Biochemist: The target is a bacteriocin immunity protein from Thaumasiovibrio subtropicus: TNMYDYLYEYTESEFLEAMRLLMVPGVSEQIGLTDYEFEKLSDHMTALIVRDVQHPLDIGLMYSTEHPHLNSSPEKLITEIKRHCEAERIPCFRKS

The starting design is an 81-residue minibinder: MNYENLTKEEEIEVIKELYGDFRLVIKELRDIGVDPDELHDLWMQFLIFRYNVKHGEKPLSFEEVMDGFDELFDKAEELKQ

This is the structural model for those sequences.
């Protein structure tokens, strides 16, 4: 999985793939990510989302149990990232 | 008693091993087909726990971290039913 420096370097598909590894229970282990690789990817994607999306929920966009409509799947998370970035005119996913 | 007399390096290694063990338990639960909503909730609790251990505002003692793991593994066992 690519670990680009900025949100806008990911296509939506690349970002979805990375977020599936983190957010879907069991997928990272089934694919064979070591715990070190999982931690690196998690820290990278979390920091990137906080920094580049600048969502008012901050870390809660990913981890708030009060917002399952936003974060109960990678697809829902990506939908909200796109909505927020468009609304705030923030660069978002690279076109495929 | 089990974790008495550990060096800080040994404590770190125990924590790393338990993170890996929990990820294996989660895959095992997925494979046997437990309720996907409950599995997701447990996974989210684990991700939050991991974040707080590393980045939390209050440093957790080793005992507090081990208590957190105990809670997570107990919840995983409950899902096996």
């Amino acid at each position: 999985t690519n670990m680009y420096d900025y949100l806008y370097e990911y296509t939506e598909s690349e970002f979805l793939e990375a977020m599936r590894l983190l957010m879907v229970p069991g997928v990272s282990e089934q694919i064979g990510l070591t715990d070190y690789e999982f931690e690196k990817l998690s820290d990278h994607m979390t920091a990137l989302i906080v920094r580049d999306v600048q969502h008012p929920l901050d870390i809660g966009l990913m981890y708030s149990t009060e917002h399952p409509h936003l974060n109960s799947s990678p697809e829902k998370l990506i939908t909200e990232i796109k909505r927020h970035c468009e609304a705030e005119r923030i660069p978002c996913f690279r076109k495929s | 008693m089990n974790y008495e007399n550990l060096t800080k390096e040994e404590e770190i290694e125990v924590i790393k091993e338990l993170y890996g063990d929990f990820r294996l338990v989660i895959k095992e639960l997925r494979d046997i087909g437990v309720d996907p909503d409950e599995l997701h909730d447990l996974w989210m609790q684990f991700l939050i726990f991991r974040y707080n251990v590393k980045h939390g505002e209050k440093p957790l003692s080793f005992e507090e971290v081990m208590d957190g793991f105990d809670e997570l593994f107990d919840k995983a066992e409950e899902l096996k039913q």

How does it sit?

Structural biologist: The structures and outcomes here all come from computation, with nothing measured. Two binder helices lie against the target. The first reaches target Pro25 and the acidic Glu29 and Asp35. The second covers target Phe38 and Tyr63 and forms salt bridges with Glu39 and Asp43.

Biochemist: The first round changes binder leucine 39 to valine. What happens?

Structural biologist: Leu39, in the second helix, rests against target Pro25. The variant is a much poorer predicted binder than the start. Valine still touches the proline, but its shorter, branched side chain may fit less well, and it favors helices less.

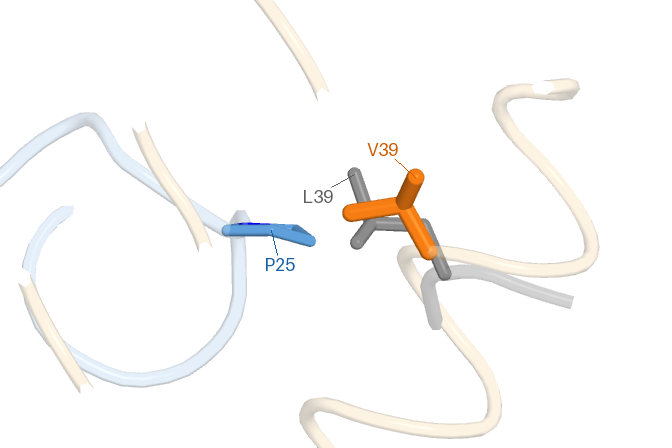
Leucine 39 to valine beside target Pro25, with the old side chain gray, the new one orange and target residues blue. Only one of the repeated predictions is pictured each time, with dashes for its possible hydrogen bonds; the description keeps to bonds found in a majority of the models.

Biochemist: What about arginine 23 to alanine with arginine 50 to tyrosine?

Structural biologist: Arg23 pairs with target Glu29 and Asp35, hydrogen-bonds to Ser28 and the Leu33 backbone, and touches Phe38. Arg50 engages target Glu39, Asp43 and Ser42. This is a far poorer predicted binder, with no reliable placement on the target. Removing two positive charges from an acidic surface probably hurts, though their shares are unknown.

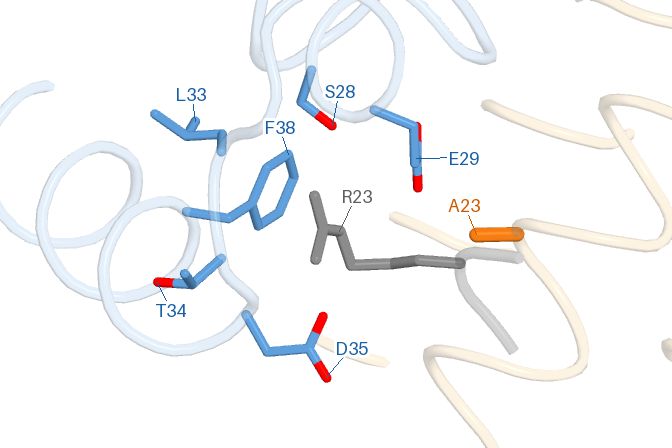
Arginine 23 to alanine, with target Ser28, Glu29, Asp35 and Phe38.

Biochemist: And isoleucine 48 to glutamate with tyrosine 51 to phenylalanine?

Structural biologist: Both lie against target Tyr63, and Tyr51 also meets target Thr46 and Ile59. The pair gives a poorer predicted binder. Those contacts persist, so the cost might come from a charge beside an aromatic ring, the missing hydroxyl, or both.

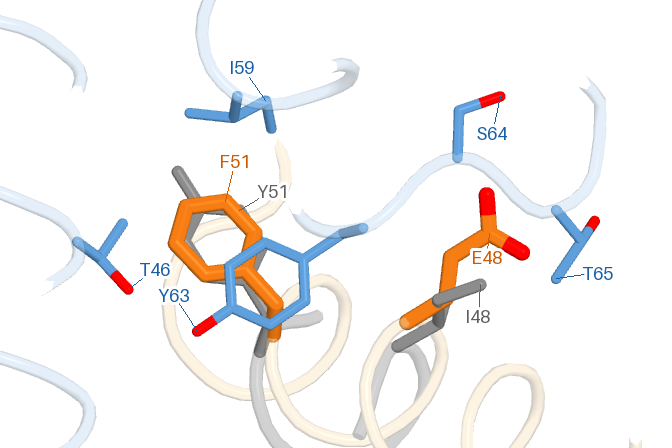
Isoleucine 48 to glutamate and tyrosine 51 to phenylalanine, near target Thr46, Ile59 and Tyr63.

Biochemist: How does glycine 20 to aspartate fare?

Structural biologist: Gly20, in the first helix, grazes target Asp35. Predicted binding is about unchanged, so the start remains the running best. The aspartate hydrogen-bonds to the Asp35 backbone but brings like charges together, effects that may cancel. Asp35 also trades its salt bridge with binder Arg23 for one with Arg50.

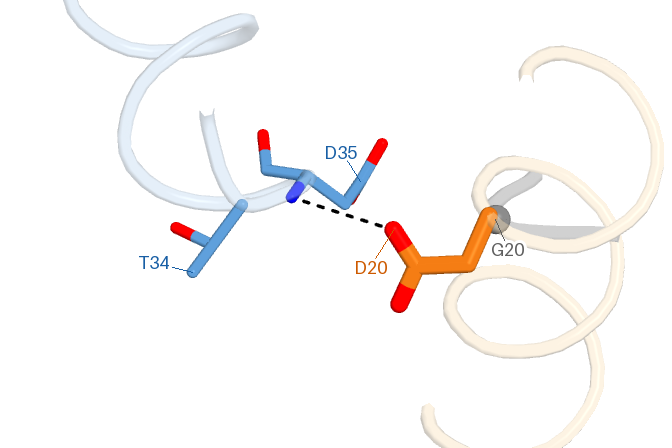
Glycine 20 to aspartate, beside target Thr34 and Asp35.

Biochemist: Next come valine 14 to phenylalanine and leucine 24 to lysine.

Structural biologist: Val14 has no lasting target contact, while Leu24 leans on target Glu29. The result is a better predicted binder and becomes the running best. Phe14 stays off the interface, and Lys24 only brushes Glu29. Lysine may suit the acidic surroundings, or phenylalanine may help the binder's own packing, but neither can be credited alone.

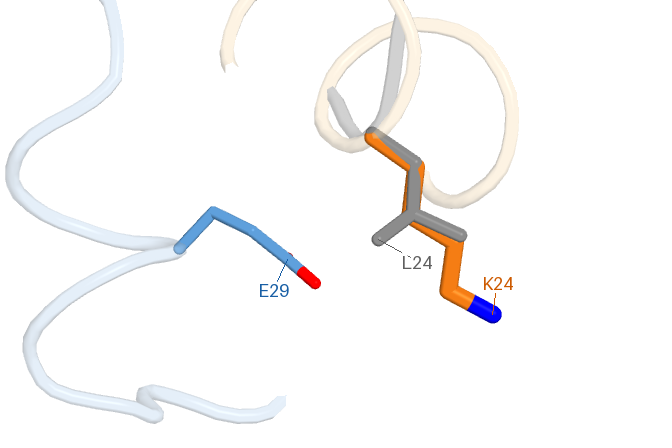
Leucine 24 to lysine, beside target Glu29.

Biochemist: With those carried forward, what of arginine 23 to tryptophan and tryptophan 43 to valine?

Structural biologist: Arg23 holds its polar network. Trp43 contacts target Met23, Pro25 and Phe38 and hydrogen-bonds to the Leu22 backbone. Together the substitutions make a much poorer predicted binder, and its position is uncertain. Tryptophan cannot form arginine's salt bridges, and valine lacks the broad ring and its hydrogen-bond donor, so either could be responsible.

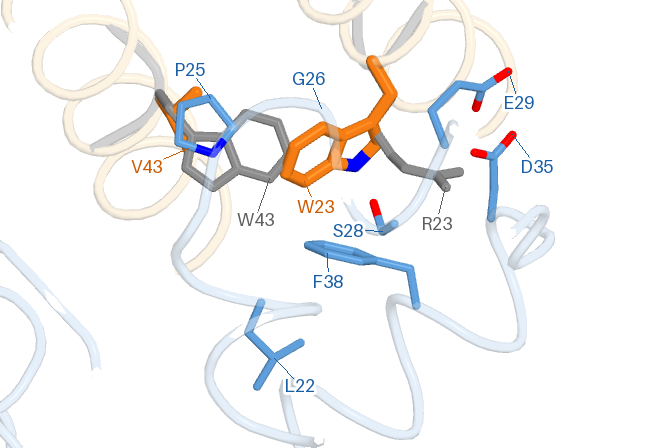
Arginine 23 to tryptophan and tryptophan 43 to valine, overlaid on the earlier design's pose near target Pro25, Glu29, Asp35 and Phe38.

Biochemist: Then arginine 30 to glycine with histidine 55 to lysine?

Structural biologist: Arg30 hydrogen-bonds to the backbone of target Pro25, and His55 skims target Asp43. The variant is a comparable predicted binder and is not kept. Neither replacement holds a target contact, suggesting that these interactions are dispensable.

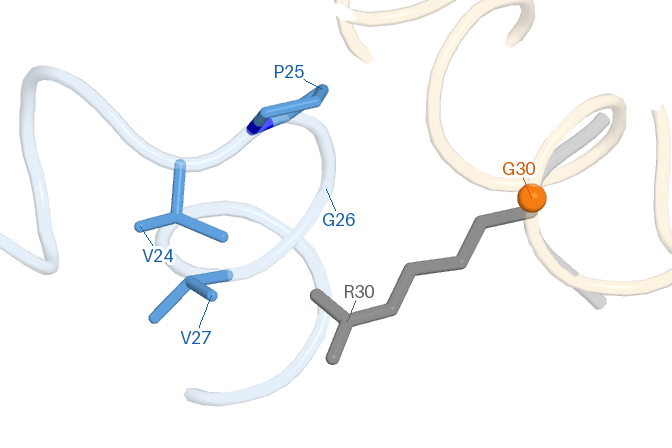
Arginine 30 to glycine, near target Pro25 and Gly26.

Biochemist: What follows from leucine 47 to phenylalanine with arginine 50 to histidine?

Structural biologist: In the running best, both touch target Phe38, and Arg50 hydrogen-bonds to target Ser42. Out comes a poorer predicted binder. Phe47 adds contacts with target Leu22, Met62 and Tyr63, while His50 simply rests on target Glu39. Losing arginine's reach and charge may outweigh the extra packing, or the ring may crowd its neighbors.

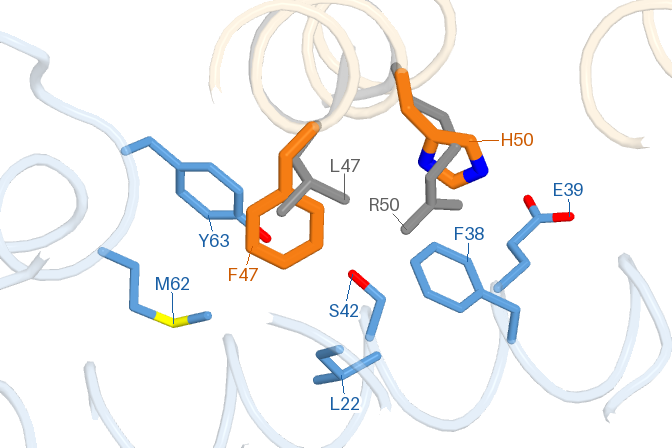
Leucine 47 to phenylalanine and arginine 50 to histidine, near target Phe38, Glu39, Ser42 and Tyr63.

Biochemist: And lysine 27 to phenylalanine?

Structural biologist: Lys27 lies along target Gly26, Glu29 and Gln30. This substitution alone yields a far poorer predicted binder. Phenylalanine touches the same residues, so the likely problem is chemical: a flexible, positive side chain suits this polar patch better than a nonpolar ring.

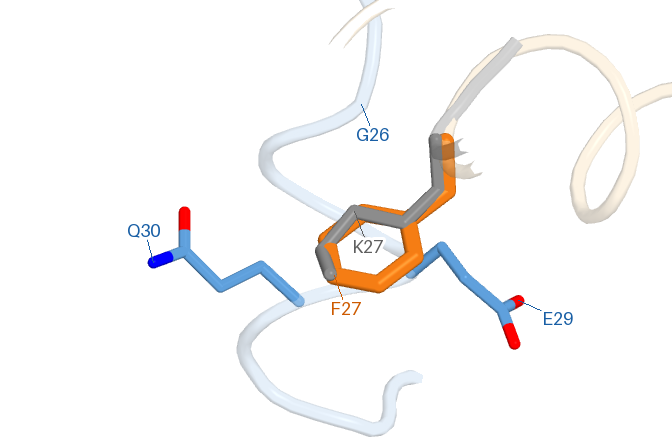
Lysine 27 to phenylalanine, against target Gly26, Glu29 and Gln30.

Biochemist: What does isoleucine 26 to valine do?

Structural biologist: Ile26 sits against target Pro25. The design is neither a better nor a poorer predicted binder, and isoleucine stays. Valine keeps the contact, so the extra carbon seems unnecessary.

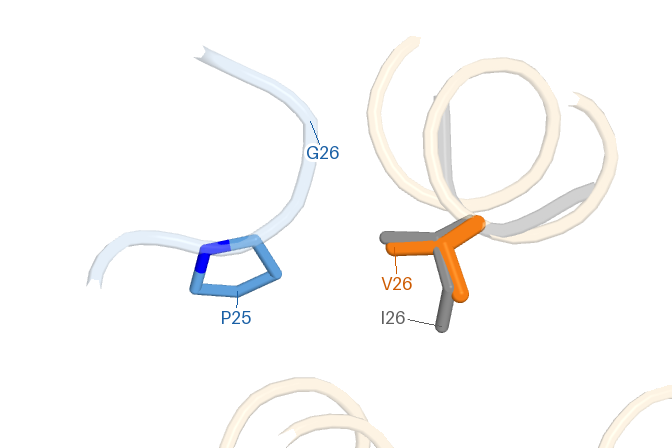
Isoleucine 26 to valine, beside target Pro25 and Gly26.

Biochemist: How about lysine 54 to tryptophan?

Structural biologist: Lys54 forms salt bridges with target Glu39 and Asp43. We get a roughly equal predicted binder, leaving the running best in place. Trp54 hydrogen-bonds to Glu39 and binder His55 to Asp43, which may compensate for the lost charge pairs.

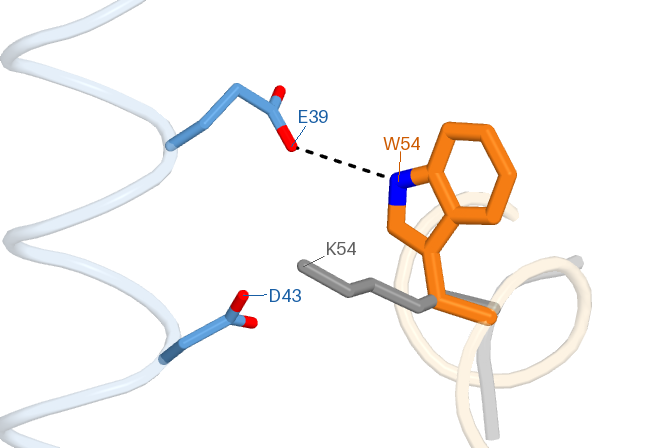
Lysine 54 to tryptophan, with target Glu39 and Asp43.

Biochemist: Now glycine 20 to tyrosine with leucine 47 to isoleucine.

Structural biologist: Gly20 hardly reaches target Asp35, and Leu47 touches target Phe38. That combination is a poorer predicted binder. Tyr20 gains little contact, Ile47 meets target Tyr63 instead, and binder Arg23 also loses Phe38. Looser packing there may matter, but the two substitutions cannot be separated.

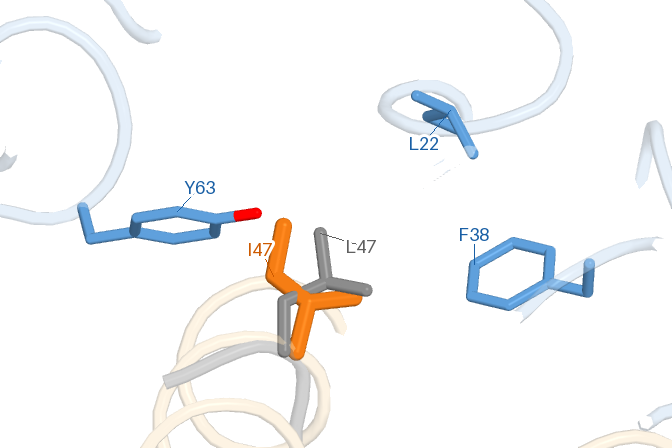
Leucine 47 to isoleucine, among target Leu22, Phe38 and Tyr63.

Biochemist: And leucine 39 to phenylalanine?

Structural biologist: Leu39 still rests on target Pro25. With the ring, the design is a much poorer predicted binder. The proline contact survives, although binder Lys27 and Arg30 shift their contacts nearby. Since smaller valine also fares badly, the site appears to need leucine's particular shape.

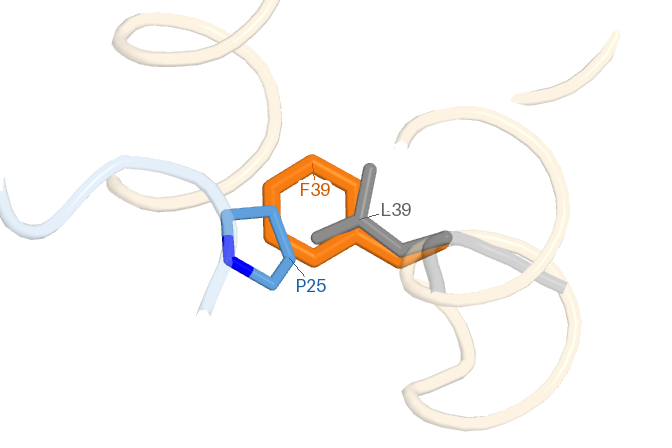
Leucine 39 to phenylalanine, beside target Pro25.

Biochemist: What happens with histidine 40 to glutamine?

Structural biologist: His40 touches target Ser72 and hydrogen-bonds to its backbone. Glutamine makes a better predicted binder, which is now the running best. It only lightly meets target Met23, Pro25 and Ser72, but binder Met44 gains contacts with target Tyr63, Ser64 and Asn71. The flexible side chain may let the second helix settle more closely.

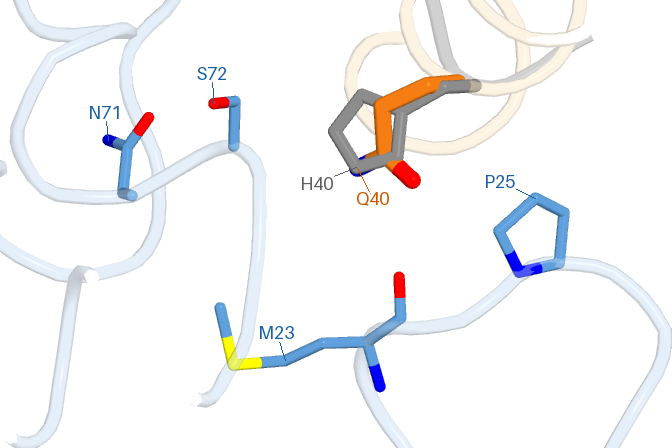
Histidine 40 to glutamine, near target Met23, Pro25, Asn71 and Ser72.

Biochemist: On that design, leucine 47 to arginine?

Structural biologist: Leu47 here contacts target Phe38 and Tyr63. The variant is about as good a predicted binder and is not adopted. Arg47 lies against target Met23 instead, perhaps using its long aliphatic stem, so leucine is apparently not essential.

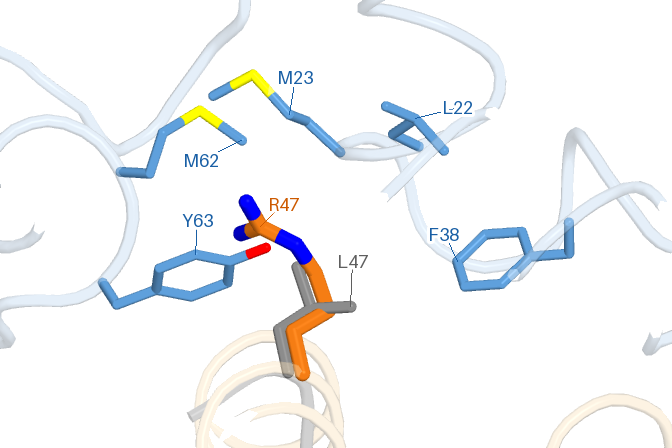
Leucine 47 to arginine, near target Met23, Phe38 and Tyr63.

Biochemist: And arginine 23 to phenylalanine with lysine 24 to leucine?

Structural biologist: Arg23 bonds to target Ser28, Glu29, Leu33 and Asp35 and touches Phe38, while Lys24 brushes Glu29. The change leaves a poorer predicted binder. Phe23 keeps only Phe38, and Leu24 has no consistent contact. The lost polar network is a plausible cause, though reverting position 24 may contribute.

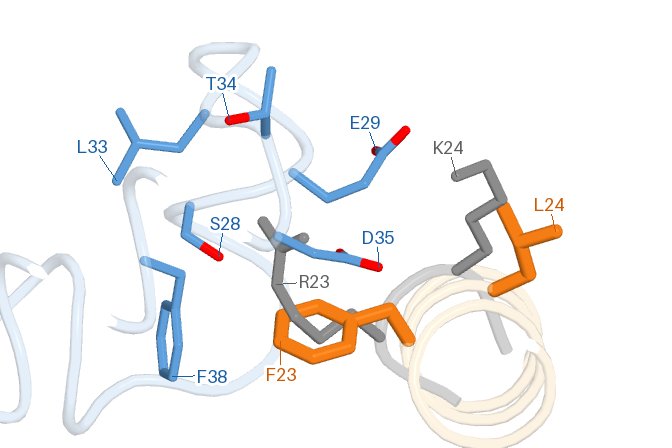
Arginine 23 to phenylalanine and lysine 24 to leucine, near target Glu29, Asp35 and Phe38.

Biochemist: Which design is best overall?

Structural biologist: The one carrying valine 14 to phenylalanine, leucine 24 to lysine and histidine 40 to glutamine. It is a better predicted binder than the start, with a confidently modelled interface: MNYENLTKEEEIEFIKELYGDFRKVIKELRDIGVDPDELQDLWMQFLIFRYNVKHGEKPLSFEEVMDGFDELFDKAEELKQ

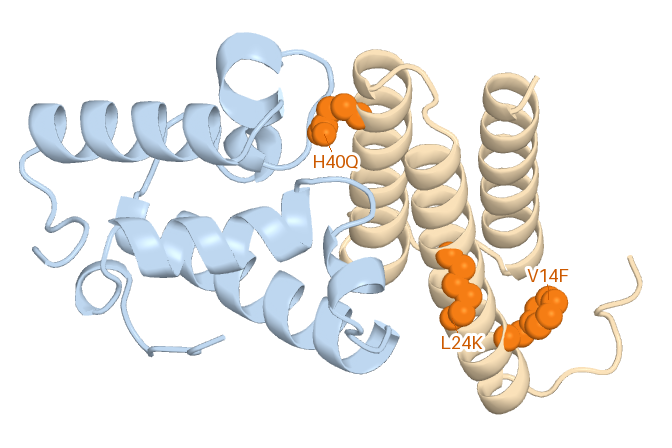
The final complex, with the target pale blue, the binder pale orange and side chains that differ from the start as orange spheres.

Biochemist: So what does this target want from a binder?

Structural biologist: The predictions favor positive side chains facing its acidic and polar patches: binder Lys27, and probably Arg23 and Arg50, which change only alongside other residues. Around target Pro25, Phe38 and Tyr63, they favor well-fitted hydrophobic packing, most clearly from binder Leu39 and probably from Trp43, Ile48 and Tyr51. Glutamine is preferred to histidine at binder position 40, and Phe14 with Lys24 helps as a pair.

Binder positions 20, 26, 30, 47, 54 and 55 tolerate certain substitutions without gain. The predictions argue against valine or phenylalanine at 39, phenylalanine at 27, and combinations that remove Arg23 or Arg50.